# Fitting an antibody to a nitrite reductase subunit

A histidine stands out at this site as the only residue on a helix, in company with a lysine on a strand and two stretches of loop. The target is the small subunit of an NAD(P)H nitrite reductase from Pseudomonadota, and the binder is an antibody Fv. All structures and binding effects here are predictions, not measurements, and may be mistaken.

Target sequence: MTEWVKVCSKSELPDDSGVGALVHGHQIALFYQAELDRVFAIDNHDPVMDANVICHGIIGDLKGQWVVASPLLKQHYNLETGQCLEKSELRLRVWPVRVCQDQIEVQWAGA

Starting design: VH: EVQLLESGGGLVQPGGSLRLSCAASGFTFDEQIDSWVRQAPGKGLEWVSAIIIADGSTYYADSVKGRFTISRDNSKNTLYLQMNSLRAEDTAVYYCARTKLNQITAFYLWGRGTLVTVSS VL: QSVLTQPPSVSAAPGQKVTISCSGSSSLGDLPFVSWYQQLPGTAPKLLIYDDSNRASGIPDRFSGSKSGTSATLGITGLQTGDEADYYCGTLDVEKRQIVFGGGTKLTVL

Predicted complex (target, then binder):
Amino acid sequence: MTEWVKVCSKSELPDDSGVGALVHGHQIALFYQAELDRVFAIDNHDPVMDANVICHGIIGDLKGQWVVASPLLKQHYNLETGQCLEKSELRLRVWPVRVCQDQIEVQWAGA
Amino acid sequence: EVQLLESGGGLVQPGGSLRLSCAASGFTFDEQIDSWVRQAPGKGLEWVSAIIIADGSTYYADSVKGRFTISRDNSKNTLYLQMNSLRAEDTAVYYCARTKLNQITAFYLWGRGTLVTVSS
Amino acid sequence: QSVLTQPPSVSAAPGQKVTISCSGSSSLGDLPFVSWYQQLPGTAPKLLIYDDSNRASGIPDRFSGSKSGTSATLGITGLQTGDEADYYCGTLDVEKRQIVFGGGTKLTVL
């Protein structure tokens, strides 16, 4: 079953800084990029170090892709696909996200 | 200025237990990582354990897995190391030390150390 | 057993240059995020170099770091008697998710 889950207000999401959110027991990292007026939702788990720290990463444009760099080992994940740029076997889950009346919602489709 | 101060060292028999504390005198941030590093008398540095403050993930050296537990009480700004089943080779000065998420091998802050002696 | 190998000792006269090597076993692969420490007698270690080549705050530029593959080097120029200390390298063992230190090098300034 899919549903849109309210996570936080847009005002609670600082420009270029990440916020961790818990959606049905799953940790999601949310990022707001102000120039694009876009919110991204990606898994908070860093599989290389087995830690929930992606929301502490830095976002940016790299080689025409918007990415987040993991804070621990600096590997880059595409914010739209979840694909790791350095290691083809690694992919983070990404979620559809929308802003509805200043509320950020993430589309949950189950595990 | 942040300072780290270890306590709880002492003389303990083999098979015994001891809990070390490390009090931080200033503010601690989520992007910080706290570690224990030990140094046996006349020997080099050995990393023991770390905890990521942001999410509580813990890591251990092979020599201490299953015997030592790192933990942190954020309300007291204090790092702990519970040491069980102590052995003579655990005799060392134990330092608490701090790195950051984006510089995980850079121990930029160290305590003065506390001596643990495991002997009959 | 340390997976990072350093020479046990090095020496040189005041004003000269020394290098201290840090070699990783093949199981470490390339050494990520190499750090270097100075430990004066009776004191806690002090960070000199992080991320292979960046000097820590307050460290003079006569200390330098470099890395190539599985090996790293600390360079010290213009040696002073106050540089006599033990020096350690450190890195991350990514597979084990553990921090590892080299065995240490005693620097003597003659």

Numbering runs sequentially along each chain, without an antibody scheme. Binder residues are marked VH or VL. Each step mutates the current lead, the best design so far, and is compared with it.

## 1. VH L101R and VL V94I

What verdict would you give VH L101R with VL V94I? Very unfavourable; predicted binding drops sharply. In the lead, VH L101 in CDR-H3 rests against target H56 and L72, and VL V94 in CDR-L3 against target L73. The variant has no reliable docked structure. A long, charged arginine may suit this leucine contact poorly, but either mutation could be responsible.

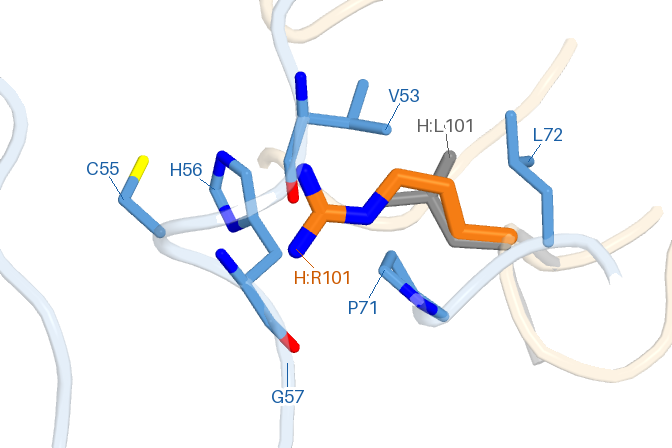
VH L101R overlaid on the earlier pose near target H56, P71 and L72, with the old side chain gray, the new one orange and target residues blue. In every panel, a dashed line is a polar contact in that particular model; some don't hold up in repeat predictions, and the text doesn't count them.

## 2. VH N102S

Is VH N102S likely to harm binding? No, it is predicted to be neutral, and the lead stays. This CDR-H3 residue hydrogen-bonds to target K74 through its own backbone. Serine keeps that bond, which probably explains why the smaller side chain costs nothing apparent.

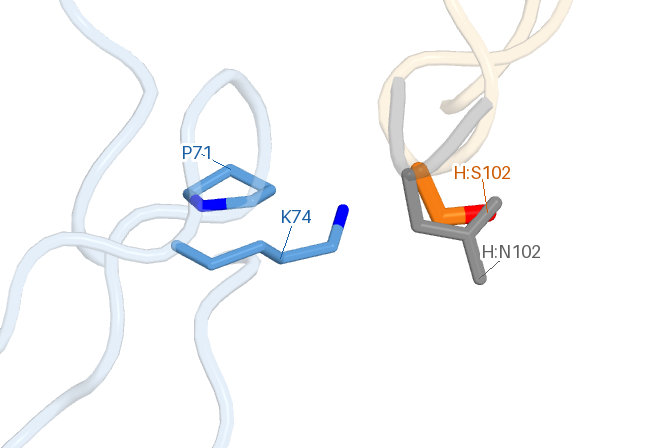
VH N102S beside target P71 and K74.

## 3. VL L92V and VL R97V

Is the variant with VL L92V and VL R97V going to bind worse? No, about equally in the prediction, so neither is kept. In CDR-L3, VL 92 loses target M49 but still touches L73. VL 97 stays against M49 but gives up its hydrogen bonds to the backbone of target P47 and V48. Meanwhile, VH N102 gains contacts with target H56, I58 and P71, which may compensate.

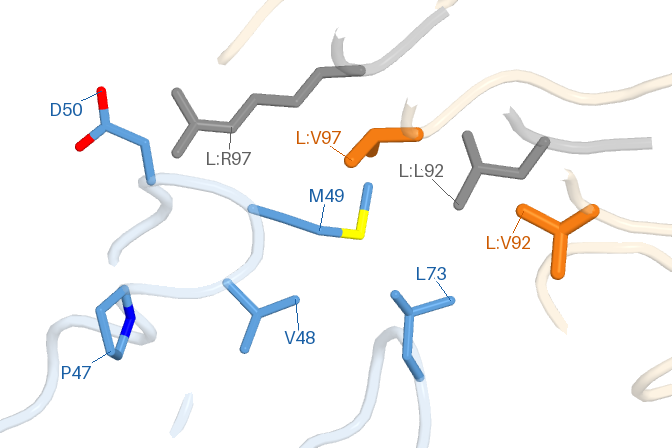
VL R97V and VL L92V with target P47, V48, M49 and L73.

## 4. VH D55Q

How does VH D55Q fare against the current lead? Its predicted binding is worse. The CDR-H2 aspartate lies against target A51 and N52 and hydrogen-bonds to the N52 backbone. Glutamine, longer and uncharged, keeps the packing but apparently cannot place that bond. VH A54 also loses target H56, while VL R97 picks up target D50.

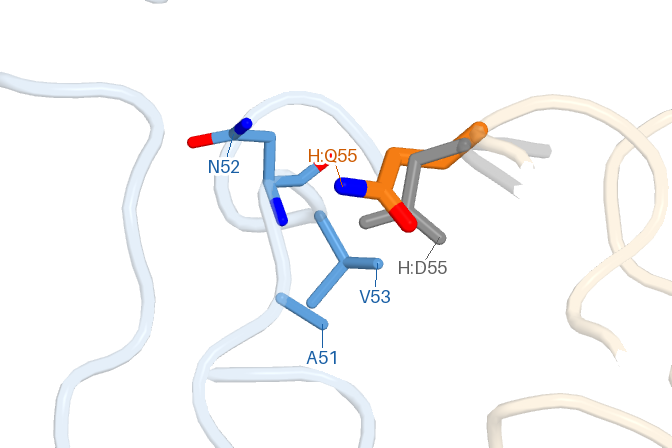
VH D55Q next to target A51, N52 and V53.

## 5. VH I104A and VL R97Y

What is your verdict on VH I104A with VL R97Y? Unfavourable; computed binding goes down. Alanine at this CDR-H3 position hardly reaches target L72, where isoleucine packed. The tyrosine lies against target V48 and M49 and bonds to the V48 backbone, but no longer to P47. Either loss could matter, and new VH N102 contacts with target H56, I58 and P71 do not rescue the pair.

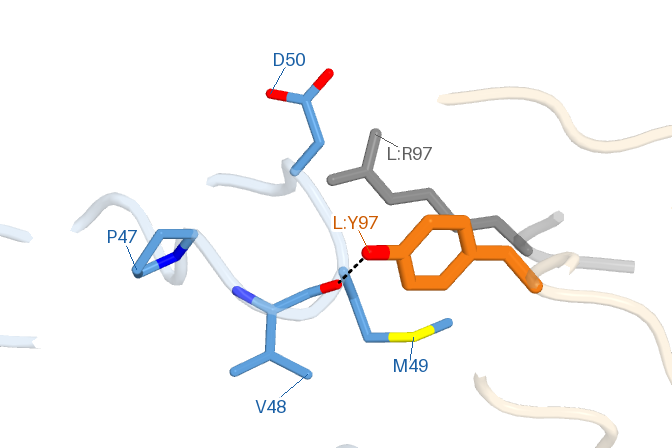
VL R97Y along target P47, V48, M49 and D50.

## 6. VH I52V and VH N102L

Are VH I52V and VH N102L likely to be harmful together? Yes, severely so in the prediction. In the lead, VH I52 in CDR-H2 only grazes target A51, V53 and L72, and VH N102 makes its backbone bond to target K74. The variant cannot be placed on the target with confidence, so its contacts offer no explanation.

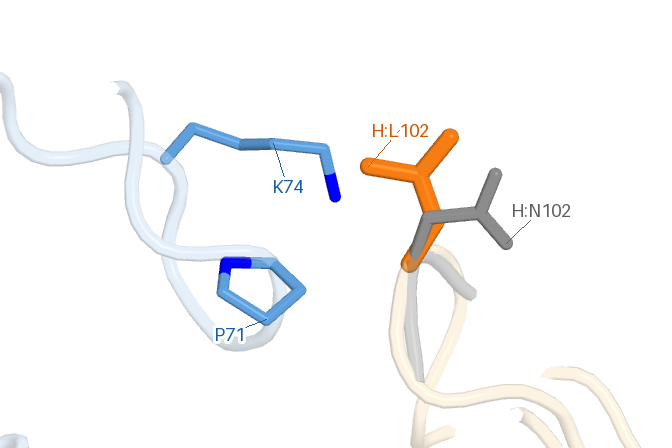
VH N102L superimposed on the earlier pose, near target P71 and K74.

## 7. VH S57D

Will VH S57D bind the target worse? Yes, it is expected to bind far worse. The CDR-H2 serine only brushes target D50 and A51, yet with aspartate no dependable pose emerges. A negative charge beside target D50 plausibly causes repulsion: even a lightly touching position has to suit its surroundings.

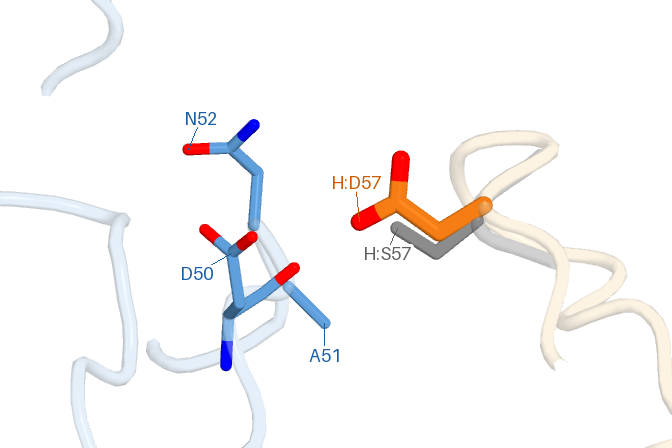
VH S57D laid onto the earlier pose beside target D50, A51 and N52.

## 8. VH L101G

How does VH L101G compare with the lead? Predicted binding is much poorer, and the docking becomes uncertain. Glycine removes the side chain that packs against target H56 and L72, and can make a loop more flexible. This single mutation suggests that the leucine anchors CDR-H3.

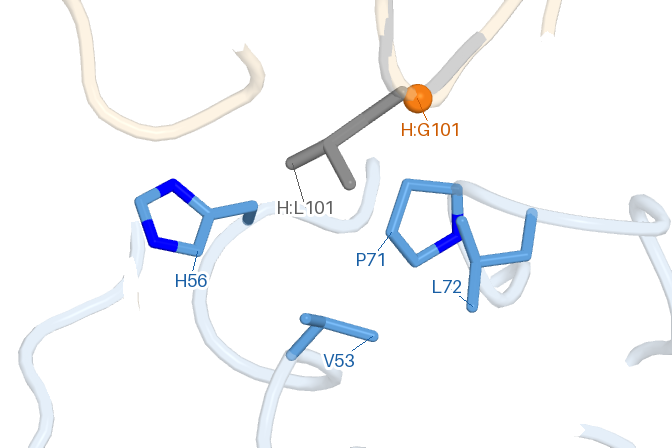
VH L101G overlaid on the earlier pose among target V53, H56, P71 and L72.

## 9. VH N102D

What verdict would you give VH N102D? Favourable; predicted binding goes up, and this becomes the current lead. The backbone bond to target K74 is unchanged, so the contacts do not explain the gain. Aspartate adds negative charge with little change in shape and may be attracted to that lysine, although no salt bridge appears.

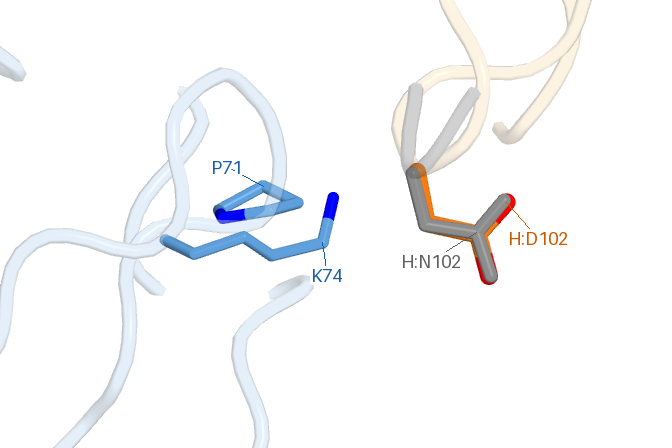
VH N102D with target P71 and K74.

## 10. VL V94I and VL R97N

Is VL V94I with VL R97N likely to hurt? Yes, the expected harm is large, and no trustworthy pose results. In the lead, the valine meets target L73, while the arginine spans target P47, V48 and M49. Asparagine may be too short for that reach, or isoleucine may crowd L73. VL V94I also features in step 1, but never alone, so its role is unresolved.

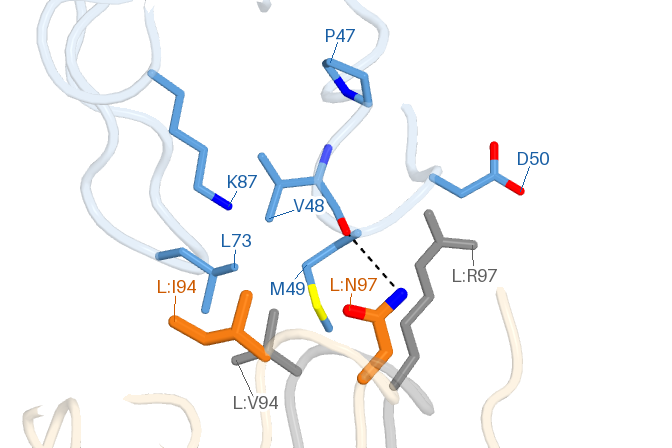
VL R97N and VL V94I near target P47, V48, M49 and L73.

## 11. VH Y59H and VH L101I

Is the variant with VH Y59H and VH L101I going to bind worse? Yes, far worse by prediction. The CDR-H2 tyrosine hydrogen-bonds to the backbone of target M49, which the shorter histidine scarcely touches. Isoleucine at VH 101 keeps target H56 but trades L72 for V53 and P71, and VH D102 also meets P71. The lost bond and the shifted packing could both contribute.

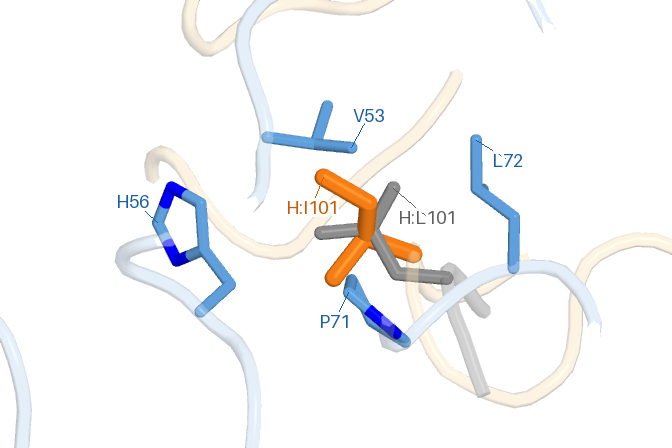
VH L101I among target V53, H56, P71 and L72.

## 12. VH D55N

How would you say VH D55N fares? Much worse, in computed binding. Asparagine keeps the hydrogen bond to the target N52 backbone but loses the packing against A51 and N52. Glutamine in step 4 does the reverse. Aspartate's length and charge together may be what let it do both jobs.

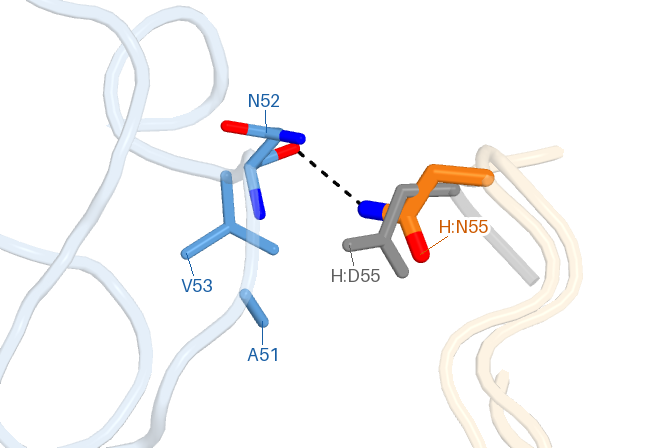
VH D55N facing target A51, N52 and V53.

## 13. VL R97L

What is the verdict on VL R97L? Strongly unfavourable; modelled binding falls steeply. Leucine still touches target M49 but cannot bond to the backbone of P47 and V48, and VL L92 loses both target M49 and L73. Since step 3 tolerates losing the same bonds, the wider loosening of CDR-L3 may be part of the cost.

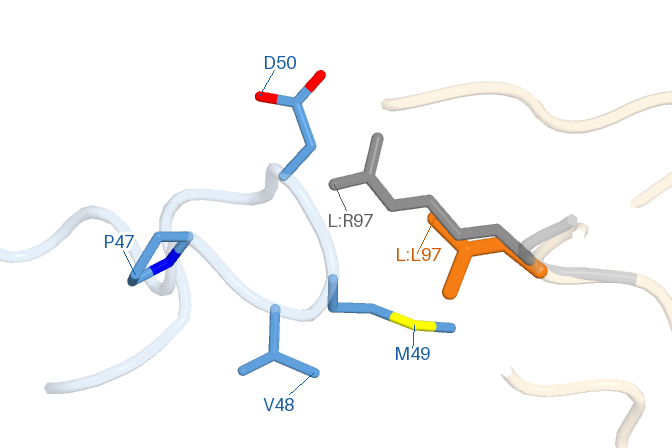
VL R97L alongside target P47, V48, M49 and D50.

## 14. VH Y59I

Is VH Y59I likely to be harmful? Yes, it is predicted to be very harmful. The hydrogen bond to the target M49 backbone disappears, and isoleucine makes no lasting contact in its place. Together with step 11, this suggests that the position needs tyrosine's long reach and hydroxyl group.

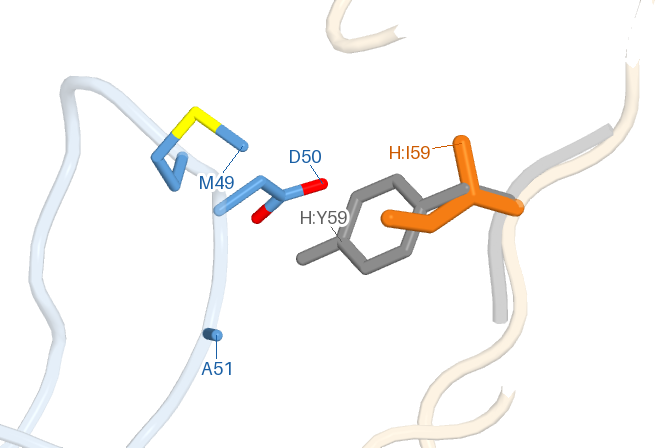
VH Y59I near target M49, D50 and A51.

## 15. VH S57K and VH I104Y

Will VH S57K with VH I104Y bind worse? No, predicted binding is about level, and the lead is unchanged. Where serine barely reached, lysine packs against target D50 and A51 and forms a salt bridge with D50. Tyrosine settles on target M49 and L72, whereas this lead's isoleucine only skims L72 and L73. VH I52 also gains target V53. The extra contacts bring no clear benefit, perhaps because burying charged or bulky groups has its own cost.

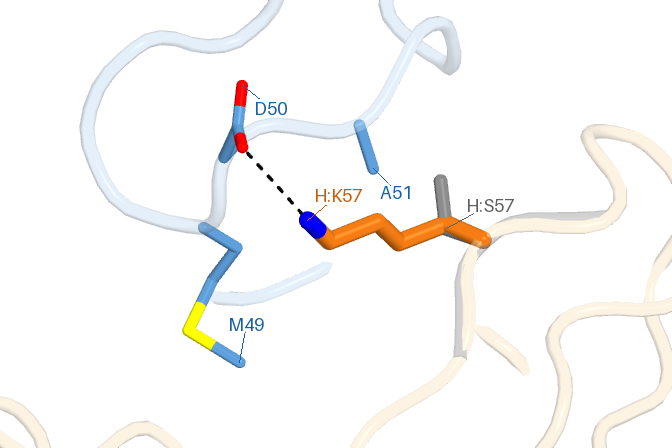
VH S57K by target M49, D50 and A51.

## 16. VH A54V and VL L92I

How does VH A54V with VL L92I fare against the lead? It is predicted to bind better, and both mutations are carried forward. In CDR-H2, valine keeps alanine's contact with target H56 using a larger nonpolar group. VL I92 holds target M49 but releases L73. Elsewhere, VH I52 and VH I104 now pack against target L72, and VH L101 against target P71. The interface may be seating more snugly, though neither mutation can be credited alone.

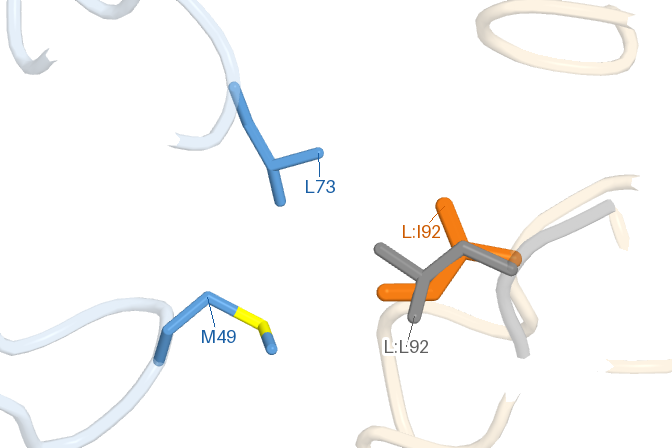
VL L92I with target M49 and L73.

## 17. VH D55Y and VH D102L

What verdict would you give VH D55Y with VH D102L? Very unfavourable; expected binding drops a long way. Tyrosine shifts the packing from target A51 and N52 to N52 and V53, and loses the N52 backbone bond. Leucine keeps the bond to target K74, adds packing on I58 and P71, and makes a backbone bond with P71. VL D51 gains a salt bridge to target K74, while VH E31 loses its hydrogen bond to target H56. Removing two aspartates that earlier steps favour probably outweighs the additions.

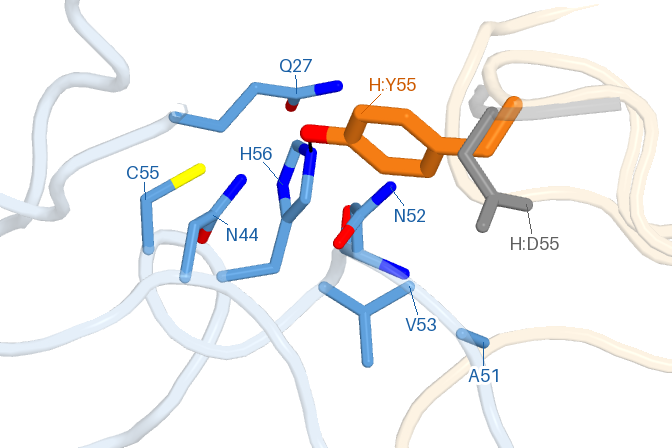
VH D55Y near target A51, N52, V53 and H56.

## What this target wants

The best design is the lead from step 16, carrying VH A54V, VH N102D and VL L92I. Its predicted binding is far better than the starting design's, and its interface is modelled with confidence.

Final design: VH: EVQLLESGGGLVQPGGSLRLSCAASGFTFDEQIDSWVRQAPGKGLEWVSAIIIVDGSTYYADSVKGRFTISRDNSKNTLYLQMNSLRAEDTAVYYCARTKLDQITAFYLWGRGTLVTVSS VL: QSVLTQPPSVSAAPGQKVTISCSGSSSLGDLPFVSWYQQLPGTAPKLLIYDDSNRASGIPDRFSGSKSGTSATLGITGLQTGDEADYYCGTIDVEKRQIVFGGGTKLTVL

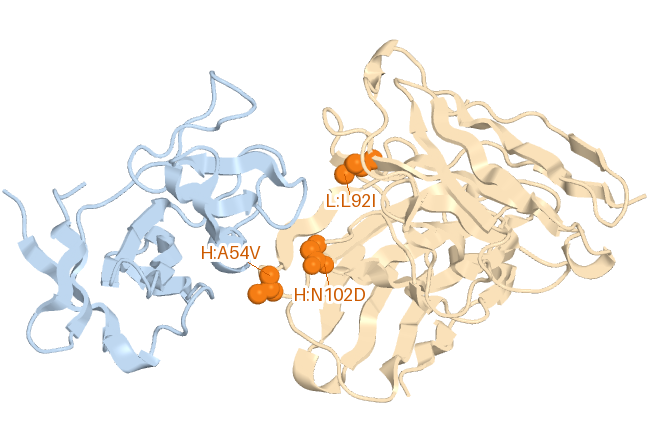
The whole final complex, with the target pale blue, the binder pale orange and side chains that differ from the start as orange spheres.

The predictions favour a nonpolar centre. VH L101 covers target V53, H56, P71 and L72, with VH I52 and VH I104 also on L72. VH V54 and VH E31 meet target H56. VL F33 and VL V94 cover target L73, and VL I92 touches target M49. The valine at VH 54 and isoleucine at VL 92 are supported only as a pair.

Around that centre, they favour polar side chains that reach the target's backbone: aspartate at VH 55 for N52, tyrosine at VH 59 for M49, and arginine at VL 97 for P47 and V48, although valine there is tolerated alongside VL L92V. Near target K74, aspartate is the preferred residue at VH 102.

They argue against glycine at VH 101, aspartate at VH 57 beside target D50, isoleucine at VH 59, leucine at VL 97, and even close substitutes for VH D55. Added contacts alone are no guarantee of better predicted binding.